The target is a Peptidase S24/S26A/S26B/S26C domain-containing protein from a Gammaproteobacteria bacterium; the sequence shown may be one domain of it.

Target: MSDTDIKAQIEAELAQGSCAASELIALQVIGDSMEPEFKHGAIVVIDQDAVIRDRVYVLVMIEGGLALRQLLIEDERYIIQPLNDAYMHERQEVPQSALKGVIVQQTPPKGRRKDRIIYTYES

Starting nanobody, the first reference, numbered sequentially along the chain: QVQLVESGGGLVQPGGRLRLSCAASGFTFPIEEMQWYRQSPGTERELVAAIEIESGATDYGDSVKGRFTISRDNAKTTVYLEMNSLKPEDTATYYCSADVGYIQYWGRGTQVTVSS

A model of the two together, with the target as the first chain:
């Protein structure tokens, strides 16, 4: 049930038809690599067509599968990093094609709709 | 294509009234809740009003309670915000939003300006 929780939720959201019309998908956060910002069990919403900019939170394909990371853009290079200091050794460069979308919303674990955080990334 | 289209914004004098509309289209699954948010430059978006589409249950931000009313049409595809006793501090871009499952969809917003 563990790894399948994310897959089942992704498949359910895609089955709702949202992928064809909305370009948004919902995922459950597994693990603590993005704490304190994203806790295990949070629900994130990914905009697959969002503009890629410095310091946004991204869904990214790495060795081992899909992960959530912060993106840093340095001299036209794409660097991804966990937010949890315990995982800073996982900081790495990736090709742009590894970036699968930008996190635009989260609902914290056991959170209600009113507890959502909306990421506009406006400075 | 999923769309939320706001309308009814404009310029109005203090004490005036406006009615905003938000039409939802392109949703393949039932919308569970719709909301109005507002945002002034340099501030965070704040909840103005919400309505649960099936039950009709409503909720309001403290600063608008008693002055604003959210409602929905019989087809449950359009929500309205009746804005009475408008004040300069109500000046903002007003956004419509809609929940389907875990995803909140957003409209592009309509400007409301309350100024003498």
């Amino acid at each position: 049930m563990s790894d399948t929780d994310i897959k089942a939720q992704i498949e359910a959201e895609l089955a709702q038809g949202s992928c064809a019309a909305s370009e948004l998908i919902a995922l459950q956060v597994i693990g603590d690599s993005m704490e304190p910002e994203f806790k295990h069990g949070a629900i994130v919403v990914i905009d697959q067509d969002a503009v890629i900019r410095d310091r946004v939170y991204v869904l990214v394909m790495i060795e081992g599968g899909l992960a959530l990371r912060q993106l840093l853009i340095e001299d036209e290079r794409y660097i991804i990093q966990p937010l949890n200091d315990a995982y800073m050794h996982e900081r790495q460069e990736v090709p742009q094609s590894a970036l699968k979308g930008v996190i635009v919303q989260q609902t914290p674990p056991k959170g209600r709709r009113k507890d959502r955080i909306i990421y506009t990334y406006e400075s | 294509q999923v769309q939320l289209v706001e309308s009814g914004g404009g310029l109005v004098q203090p004490g005036g009234r406006l009615r905003l509309s938000c039409a939802a289209s392109g949703f393949t699954f039932p919308i569970e809740e719709m909301q109005w948010y507002r945002q002034s430059p340099g501030t965070e978006r704040e909840l103005v009003a919400a309505i649960e589409i099936e039950s009709g249950a409503t909720d309001y931000g403290d600063s608008v309670k008693g002055r604003f009313t959210i409602s929905r049409d019989n087809a449950k595809t359009t929500v309205y915000l009746e804005m009475n006793s408008l004040k300069p501090e109500d000046t903002a871009t007003y956004y419509c939003s809609a929940d389907v499952g875990y995803i909140q969809y957003w409209g592009r917003g309509t400007q409301v300006t309350v100024s003498s």

Designs were judged better or worse from modelled complexes, not from binding measured in a laboratory, and the structures themselves were computed too.

The first design carried two mutations: isoleucine in place of Phe29 in CDR1 and tryptophan in place of Tyr105 in CDR3. In the reference, Phe29 only grazed target residues Ala15, Gln16 and Gly17, while Tyr105 lay against target Leu24. Predicted affinity fell, and the reference stayed as it was. The model could no longer place the binder with confidence, so there were no new contacts to read and the cause stayed open.

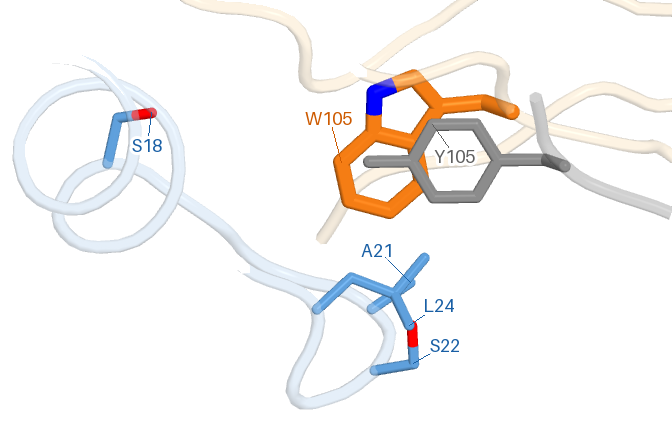
Tryptophan in place of Tyr105, with the old side chain in gray, the new one in orange and target residues, including Leu24 and Ala21, in blue. Here and below, any dashes link polar atoms that lie close in one sampled model; the text follows the consensus of the predictions, so the two can differ.

The next design put methionine in place of Ala50 and aspartate in place of Glu52, both in CDR2, and tryptophan in place of Tyr102 in CDR3. Ala50 and Glu52 had no steady contact with the target; Tyr102 packed against target Ile43. Predicted affinity rose, and all three mutations were carried forward into a new reference. The binder shifted in the model, and Trp102 now covered target Thr107 as well as Ile43. Met50 and Asp52 still held nothing steadily. The larger aromatic surface of tryptophan probably helped, though it was not tested alone.

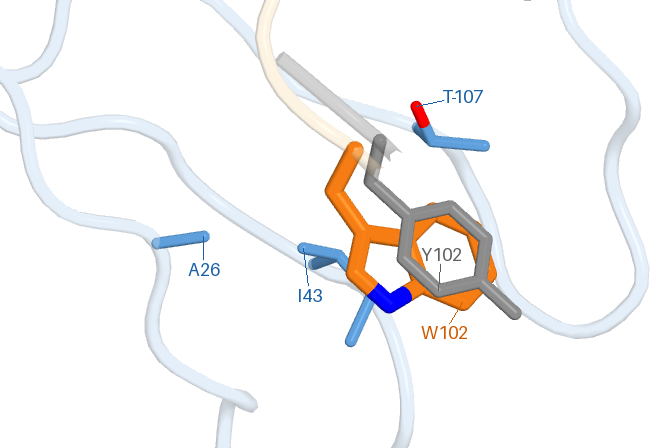
Tryptophan in place of Tyr102, near target residues Ala26, Ile43 and Thr107.

Two more CDR2 mutations followed: leucine in place of Ile53 and serine in place of Ala57. Neither original residue had a steady contact with the target. The pair was predicted to be harmless, neither raising nor lowering affinity noticeably, and the reference was kept. The pose moved somewhat, but Leu53 and Ser57 remained without steady contacts, which fits the flat result.

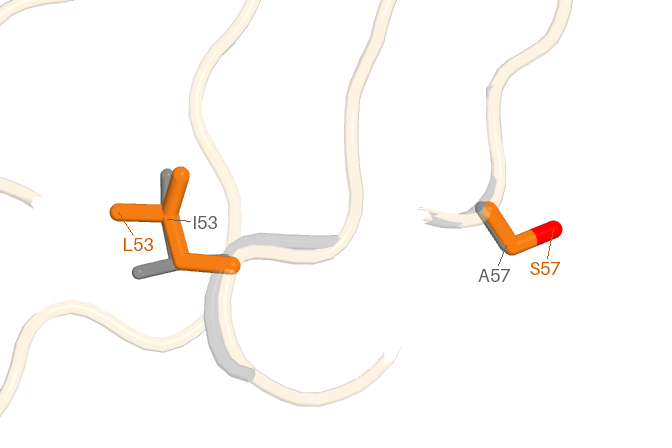
Leucine in place of Ile53 and serine in place of Ala57, with no target residue close enough to be drawn.

Tryptophan then took the place of Glu33 in CDR1, and methionine that of Gln104 in CDR3. Glu33 had only brushed target Arg113. Gln104 packed on target Arg116 and hydrogen-bonded to it, while its backbone hydrogen-bonded to target Gln105. Predicted affinity rose sharply, and both mutations joined the reference. Trp33 packed on Arg113. Met104 kept the backbone bond and packed on Gln105, Arg116 and Ile118. The pose also shifted, bringing binder Gln39 into a hydrogen bond with target Thr120, Leu47 onto target Lys114 and Met50 onto Arg113. The added nonpolar and aromatic contact probably outweighed the lost side-chain hydrogen bond.

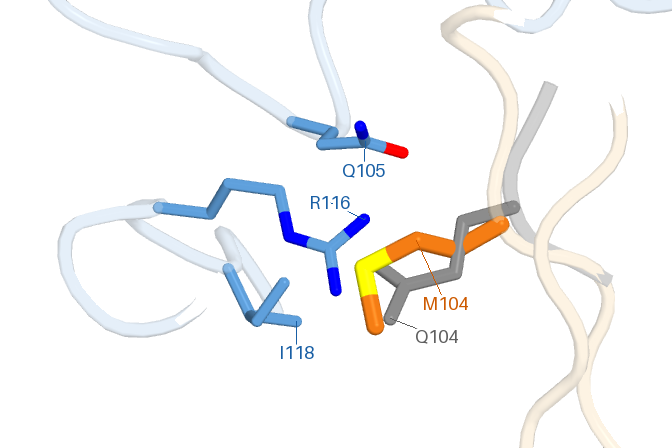
Methionine in place of Gln104, near target residues Gln105, Arg116 and Ile118.

Next, methionine replaced Asp99 and threonine replaced Ile103, both in CDR3. Asp99 formed salt bridges with target Arg113 and Arg116 and packed on the former; Ile103 sat against target Leu24 and Val45. Predicted affinity fell steeply, and the reference stood. No trustworthy pose came out of the model. A likely reason is that methionine has no charge to offer the two arginines, but the threonine may have contributed.

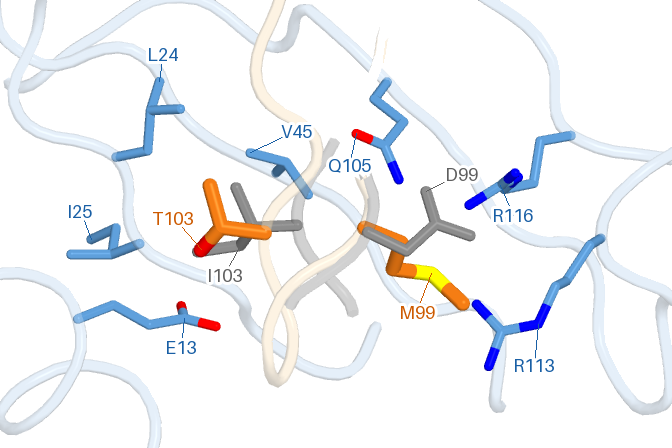
Methionine in place of Asp99 and threonine in place of Ile103, near target residues Leu24, Val45, Arg113 and Arg116.

Another design had asparagine in place of Asp59 in CDR2 and tyrosine in place of Asp99. Asp59 made a salt bridge with target Lys114, and Asp99 paired with Arg113 and Arg116 as before. The combination was predicted to be very harmful and was not kept. The binder's placement became unreliable. Both mutations removed a negative charge that had faced positive target residues, which probably explains much of the loss.

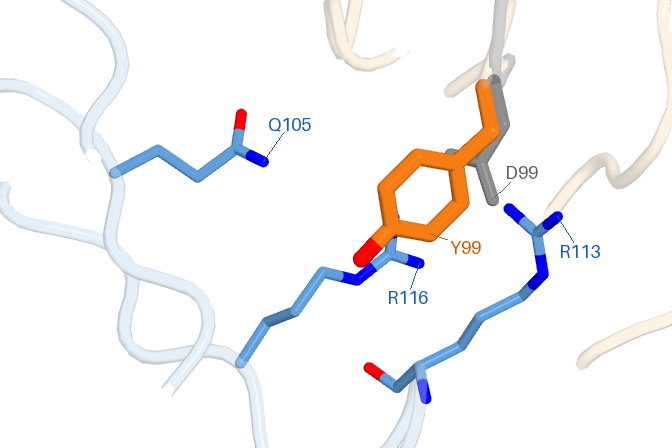
Tyrosine in place of Asp99, near target residues Gln105, Arg113 and Arg116.

Three mutations came together next: glutamine in place of Trp33, glycine in place of Val100 and glutamate in place of Ile103. Trp33 packed on target Arg113, Val100 had no steady contact, and Ile103 rested on Leu24 and Val45 of the target. Predicted affinity dropped heavily, leaving the reference unchanged. With the pose uncertain, new contacts could not be read. A charged glutamate probably suited the nonpolar surroundings of position 103 poorly, but the three effects cannot be separated.

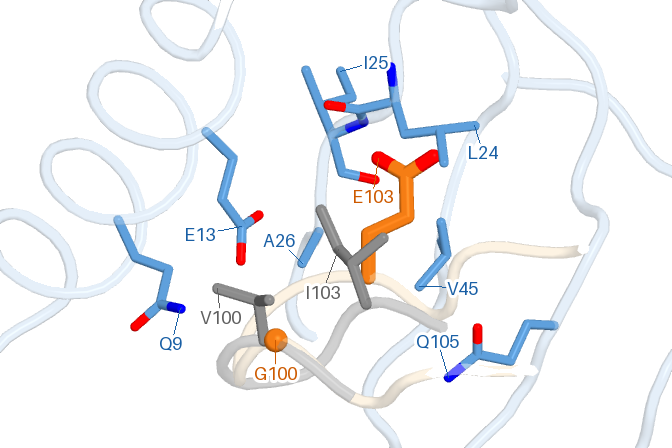
Glutamate in place of Ile103 and glycine in place of Val100, near target residues Leu24, Ile25 and Val45.

In CDR1, serine replaced Phe29 and glutamate replaced Trp33. Phe29 packed on target Gln16, and Trp33 on Arg113. This design was also predicted to be far worse, so neither mutation was adopted. Ser29 found no steady contact and Glu33 merely skimmed Arg113. The pose shifted, and the contacts of binder Gln39, Leu47 and Met50 with Thr120, Lys114 and Arg113 disappeared. Losing two large aromatic side chains at once was the probable cause.

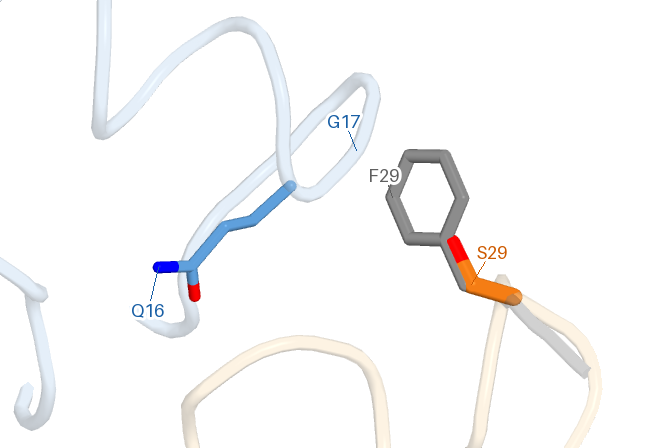
Serine in place of Phe29, near target residues Gln16 and Gly17.

The following design combined leucine in place of Ile53 with arginine in place of Tyr105. Ile53 touched nothing steadily, and Tyr105 only skimmed target Leu24. Predicted affinity rose, and both mutations entered the reference. Arg105 formed a salt bridge with target Glu23, while binder Ile103 gained packing on target Leu14. Leu53 still made no steady contact, so the new pairing of opposite charges was the likelier source of the gain.

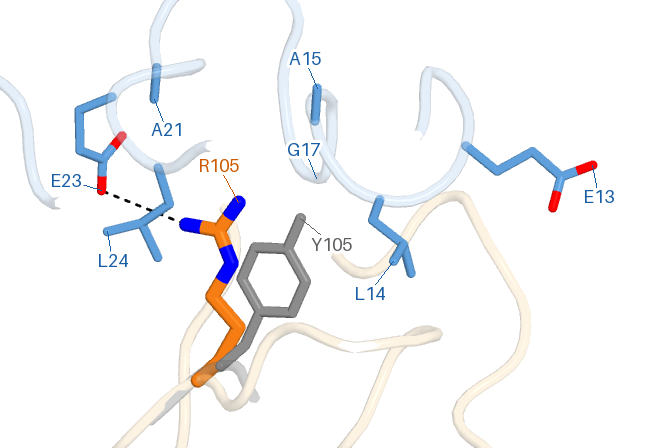
Arginine in place of Tyr105, near target residues Glu23, Leu24 and Leu14.

Glutamate in place of Asp99 and leucine in place of Ile103 made up the next design. Asp99 held its salt bridges with target Arg113 and Arg116; Ile103 packed on Leu14, Leu24, Ile25 and Val45. Predicted affinity fell far, and the reference remained. Glu99 kept both salt bridges and also packed on Arg113, so loss of charge cannot be the explanation. Leu103, however, touched only Leu24 and Val45. Binder Tyr60 gained a backbone hydrogen bond to Lys114, but the Glu32 salt bridge with Arg113, the packing of Val100 on Leu14 and the backbone bond of Met104 were lost. Those losses may account for the result.

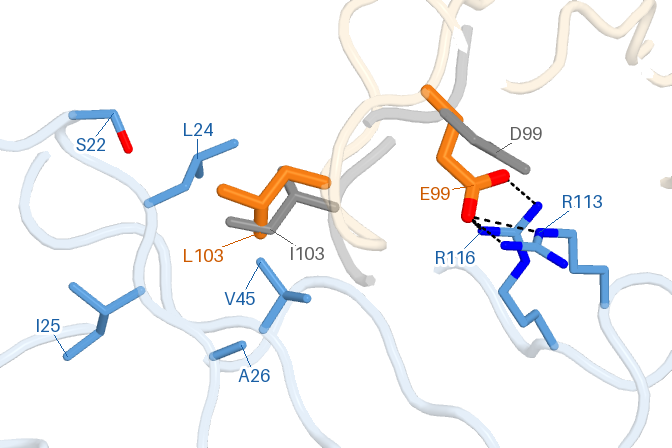
Leucine in place of Ile103 and glutamate in place of Asp99, near target residues Leu24, Ile25, Val45, Arg113 and Arg116.

Glycine then replaced Phe29, and glutamate again replaced Trp33. Phe29 packed on target Glu13 and Gln16, Trp33 on Arg113. The pair was predicted to be strongly harmful and was dropped. Gly29 had no steady contact. Glu33 both packed on Arg113 and formed a salt bridge with it, and binder Gly101 gained a backbone hydrogen bond to the same arginine. Even so, the pose shifted, and Gln39, Asp59 and Val100 lost contacts with Thr120, Lys114 and Leu14. The new charge pair evidently did not make up for the missing aromatic surface in the model.

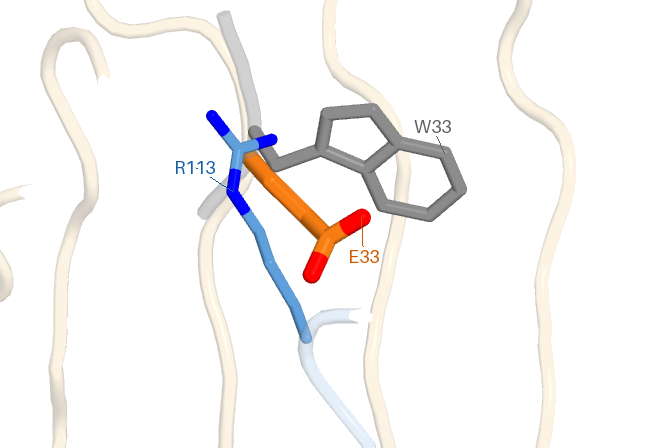
Glutamate in place of Trp33, near target Arg113.

Alanine in place of Met50, glutamate in place of Gly101 and glutamine in place of Met104 were tried together. Met50 packed on target Arg113 and Lys114, Gly101 grazed Leu14 and Arg113, and Met104 covered Gln105, Arg116 and Ile118 besides its backbone bond to Gln105. Predicted affinity fell by a large margin, and the reference held. The model gave no dependable placement. Trading two methionines for a smaller and a more polar side chain probably cost nonpolar contact, though the share due to Glu101 is unknown.

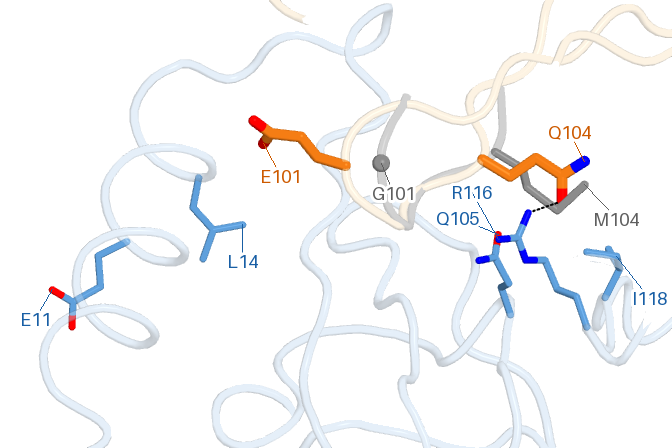
Glutamine in place of Met104 and glutamate in place of Gly101, near target residues Leu14, Gln105, Arg116 and Ile118.

Another triple put proline in place of Asp59, asparagine in place of Asp99 and lysine in place of Gly101. Asp59 packed on and salt-bridged target Lys114, Asp99 paired with Arg113 and Arg116, and Gly101 brushed Leu14 and Arg113. The outcome was a steep predicted fall, and nothing was carried forward. No reliable pose remained. Two negative charges had gone and a positive one had arrived near a positive part of the target, so repulsion is a reasonable inference.

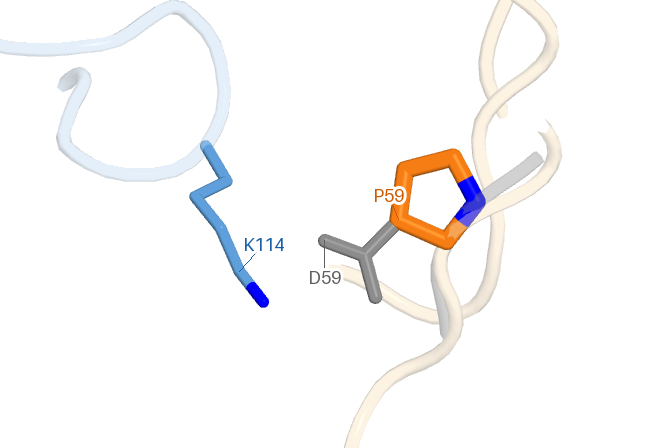
Proline in place of Asp59, near target Lys114.

Histidine in place of Glu32, leucine in place of Asp59 and asparagine in place of Arg105 came next. All three original residues formed salt bridges: Glu32 with target Arg113, Asp59 with Lys114 and Arg105 with Glu23. Predicted affinity collapsed, and the reference was retained. The binder could not be placed confidently. Removing three charged partners in one step probably explains the loss, without showing which mattered most.

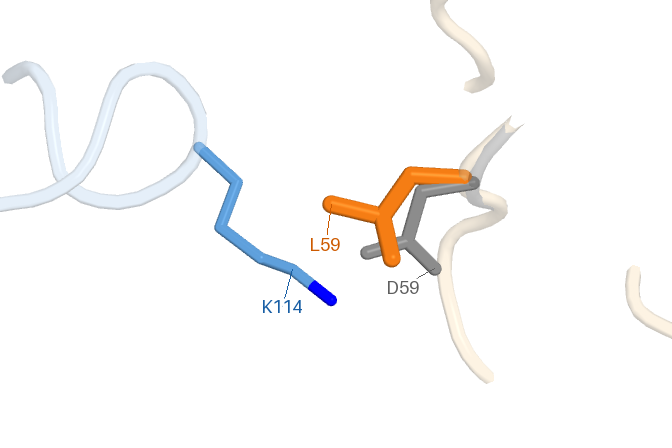
Leucine in place of Asp59, near target Lys114.

Glutamate in place of Trp33 was then paired with proline in place of Trp102. Trp33 packed on target Arg113; Trp102 packed on Ala26, Ile43 and Thr107, with a backbone hydrogen bond to Gln105. The design was predicted to be much worse and was set aside. Glu33 packed on Arg113 and formed a salt bridge with it, while Pro102 kept the backbone bond and Ala26 but lost Ile43 and Thr107. Asp59 no longer packed on Lys114, nor Val100 and Ile103 on Leu14. Lost aromatic surface was again a plausible cause.

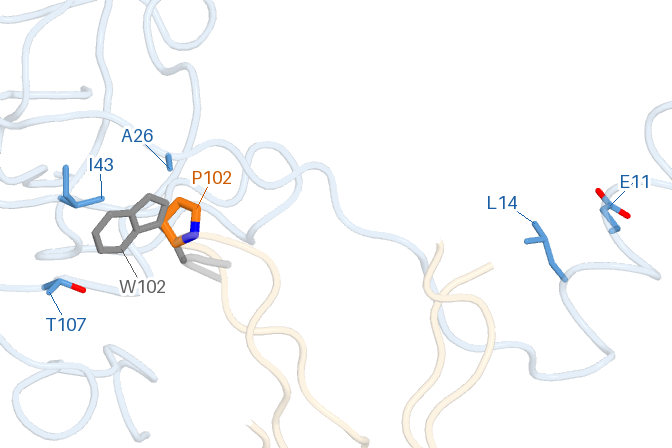
Proline in place of Trp102, near target residues Ala26, Ile43 and Thr107.

The next three mutations were tryptophan in place of Phe29, leucine in place of Asp59 and glutamine in place of Ile103. Phe29 packed on target Glu13 and Gln16, Asp59 packed on and salt-bridged Lys114, and Ile103 filled a nonpolar patch of Leu14, Leu24, Ile25 and Val45. Predicted affinity again fell far below the reference, which did not change. The pose was not dependable. A lost charge at 59 and a polar side chain at 103 both offer likely reasons.

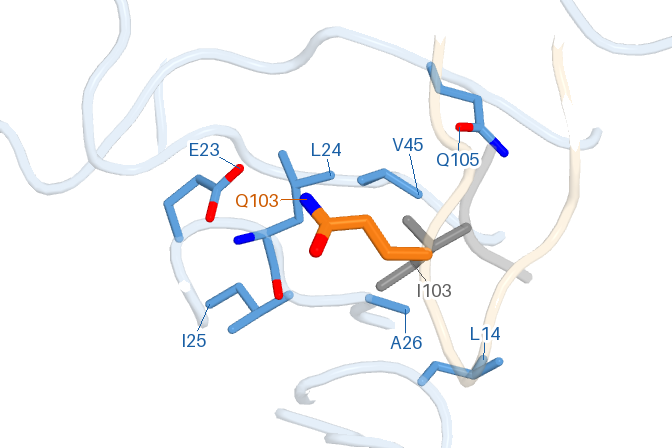
Glutamine in place of Ile103, near target residues Leu14, Leu24, Ile25 and Val45.

Tyrosine in place of Trp33 was combined with proline in place of Trp102, whose original contacts were those already described. This too was predicted to be very harmful, and the reference stood. Tyr33 still packed on Arg113, but Pro102 kept only Ala26. Val100 and Ile103 left Leu14, and Met104 left Ile118. Because position 33 held its contact, the loss at 102 looks the more likely cause, though the pair was never separated.

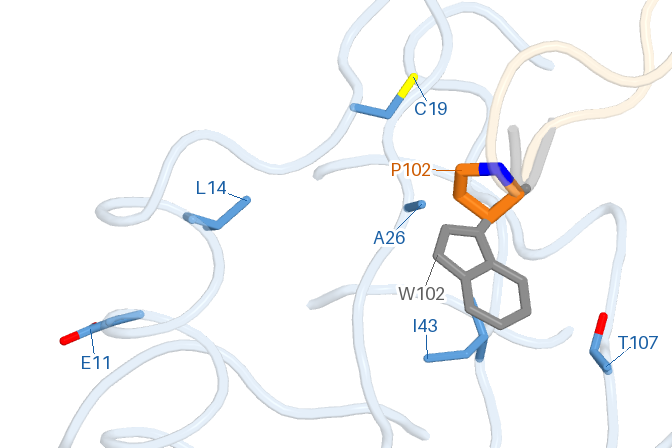
Proline in place of Trp102, near target residues Ala26, Ile43 and Thr107.

Asparagine was placed at two sites, replacing Gly26 in CDR1 and Asp59 in CDR2. Gly26 had no steady contact, while Asp59 packed on target Lys114 and formed its salt bridge. Predicted affinity fell sharply, and neither mutation was kept. Asn26 touched nothing steadily, and Asn59 lost Lys114 altogether. Ile103 gained Ala26, but Gln39 lost its bond to Thr120, Val100 lost Leu14 and Trp102 lost Thr107. Neutral asparagine cannot replace aspartate's charge, a probable reason for the drop.

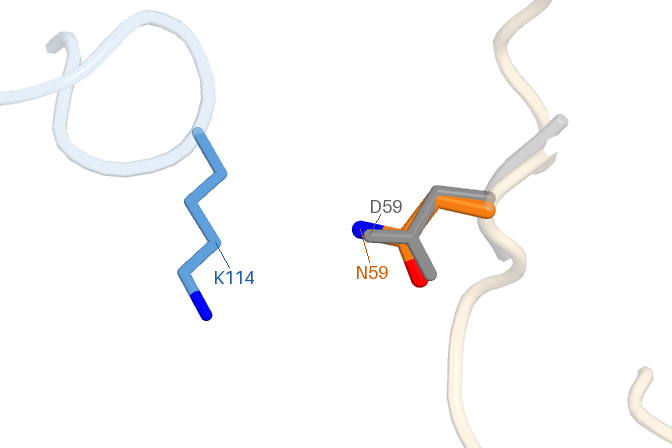
Asparagine in place of Asp59, near target Lys114.

One more design joined tyrosine in place of Asp59 with glutamate in place of Asp99 and leucine in place of Ile103. The original residues held Lys114, the Arg113 and Arg116 pair, and the nonpolar patch, respectively. Predicted affinity was far lower, and the reference was unchanged. Tyr59 packed on Lys114 without a salt bridge, Glu99 kept both of its own and packed on Arg113, and Leu103 retained only Val45. The pose shifted: Trp102 moved onto Arg113 and off Ile43, Val100 left Leu14, and Met104 lost its backbone bond. The missing charge at 59 and the thinner packing at 103 probably both contributed.

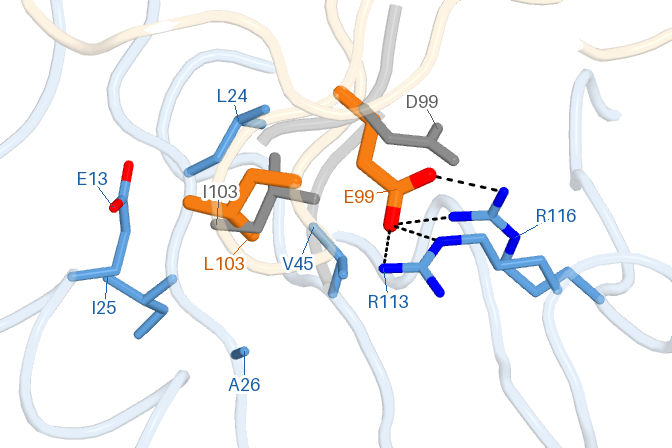
Leucine in place of Ile103 and glutamate in place of Asp99, near target residues Ile25, Val45, Arg113 and Arg116.

The best design overall was therefore the reference completed by Leu53 and Arg105, with predicted affinity far above that of the starting nanobody.

Best design: QVQLVESGGGLVQPGGRLRLSCAASGFTFPIEWMQWYRQSPGTERELVAMIDLESGATDYGDSVKGRFTISRDNAKTTVYLEMNSLKPEDTATYYCSADVGWIMRWGRGTQVTVSS

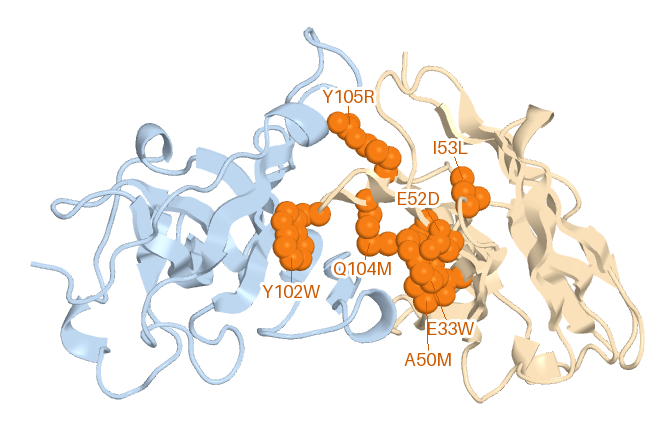
The whole complex, with the target in pale blue, the binder in pale orange and the side chains that differ from the start as orange spheres.

Taken together, the predictions favored a binder that matched a positive patch and a nonpolar patch on this target. Against Arg113, Arg116 and Lys114, they favored negative charge at positions 32, 59 and 99. Every replacement tried at 59 and 99 accompanied a large predicted loss, even glutamate at 99, so aspartate was the safest choice at both. Position 32 was changed only once, alongside others.

Against Leu14, Leu24, Ile25 and Val45, isoleucine at 103 was favored over threonine, glutamate, glutamine and even leucine. Tryptophan at 33 and 102 and methionine at 104 appeared in the designs that improved, and replacing them coincided with large losses. Phenylalanine at 29 and methionine at 50 were also best left alone, on thinner evidence. Arginine at 105 suited Glu23, while position 53 tolerated leucine.

The things to avoid were lost charge at 59 or 99, polar or charged side chains at 103, proline at 102, and glutamate or lysine at 101. Most of these mutations were tested in combination, so their separate effects remain uncertain.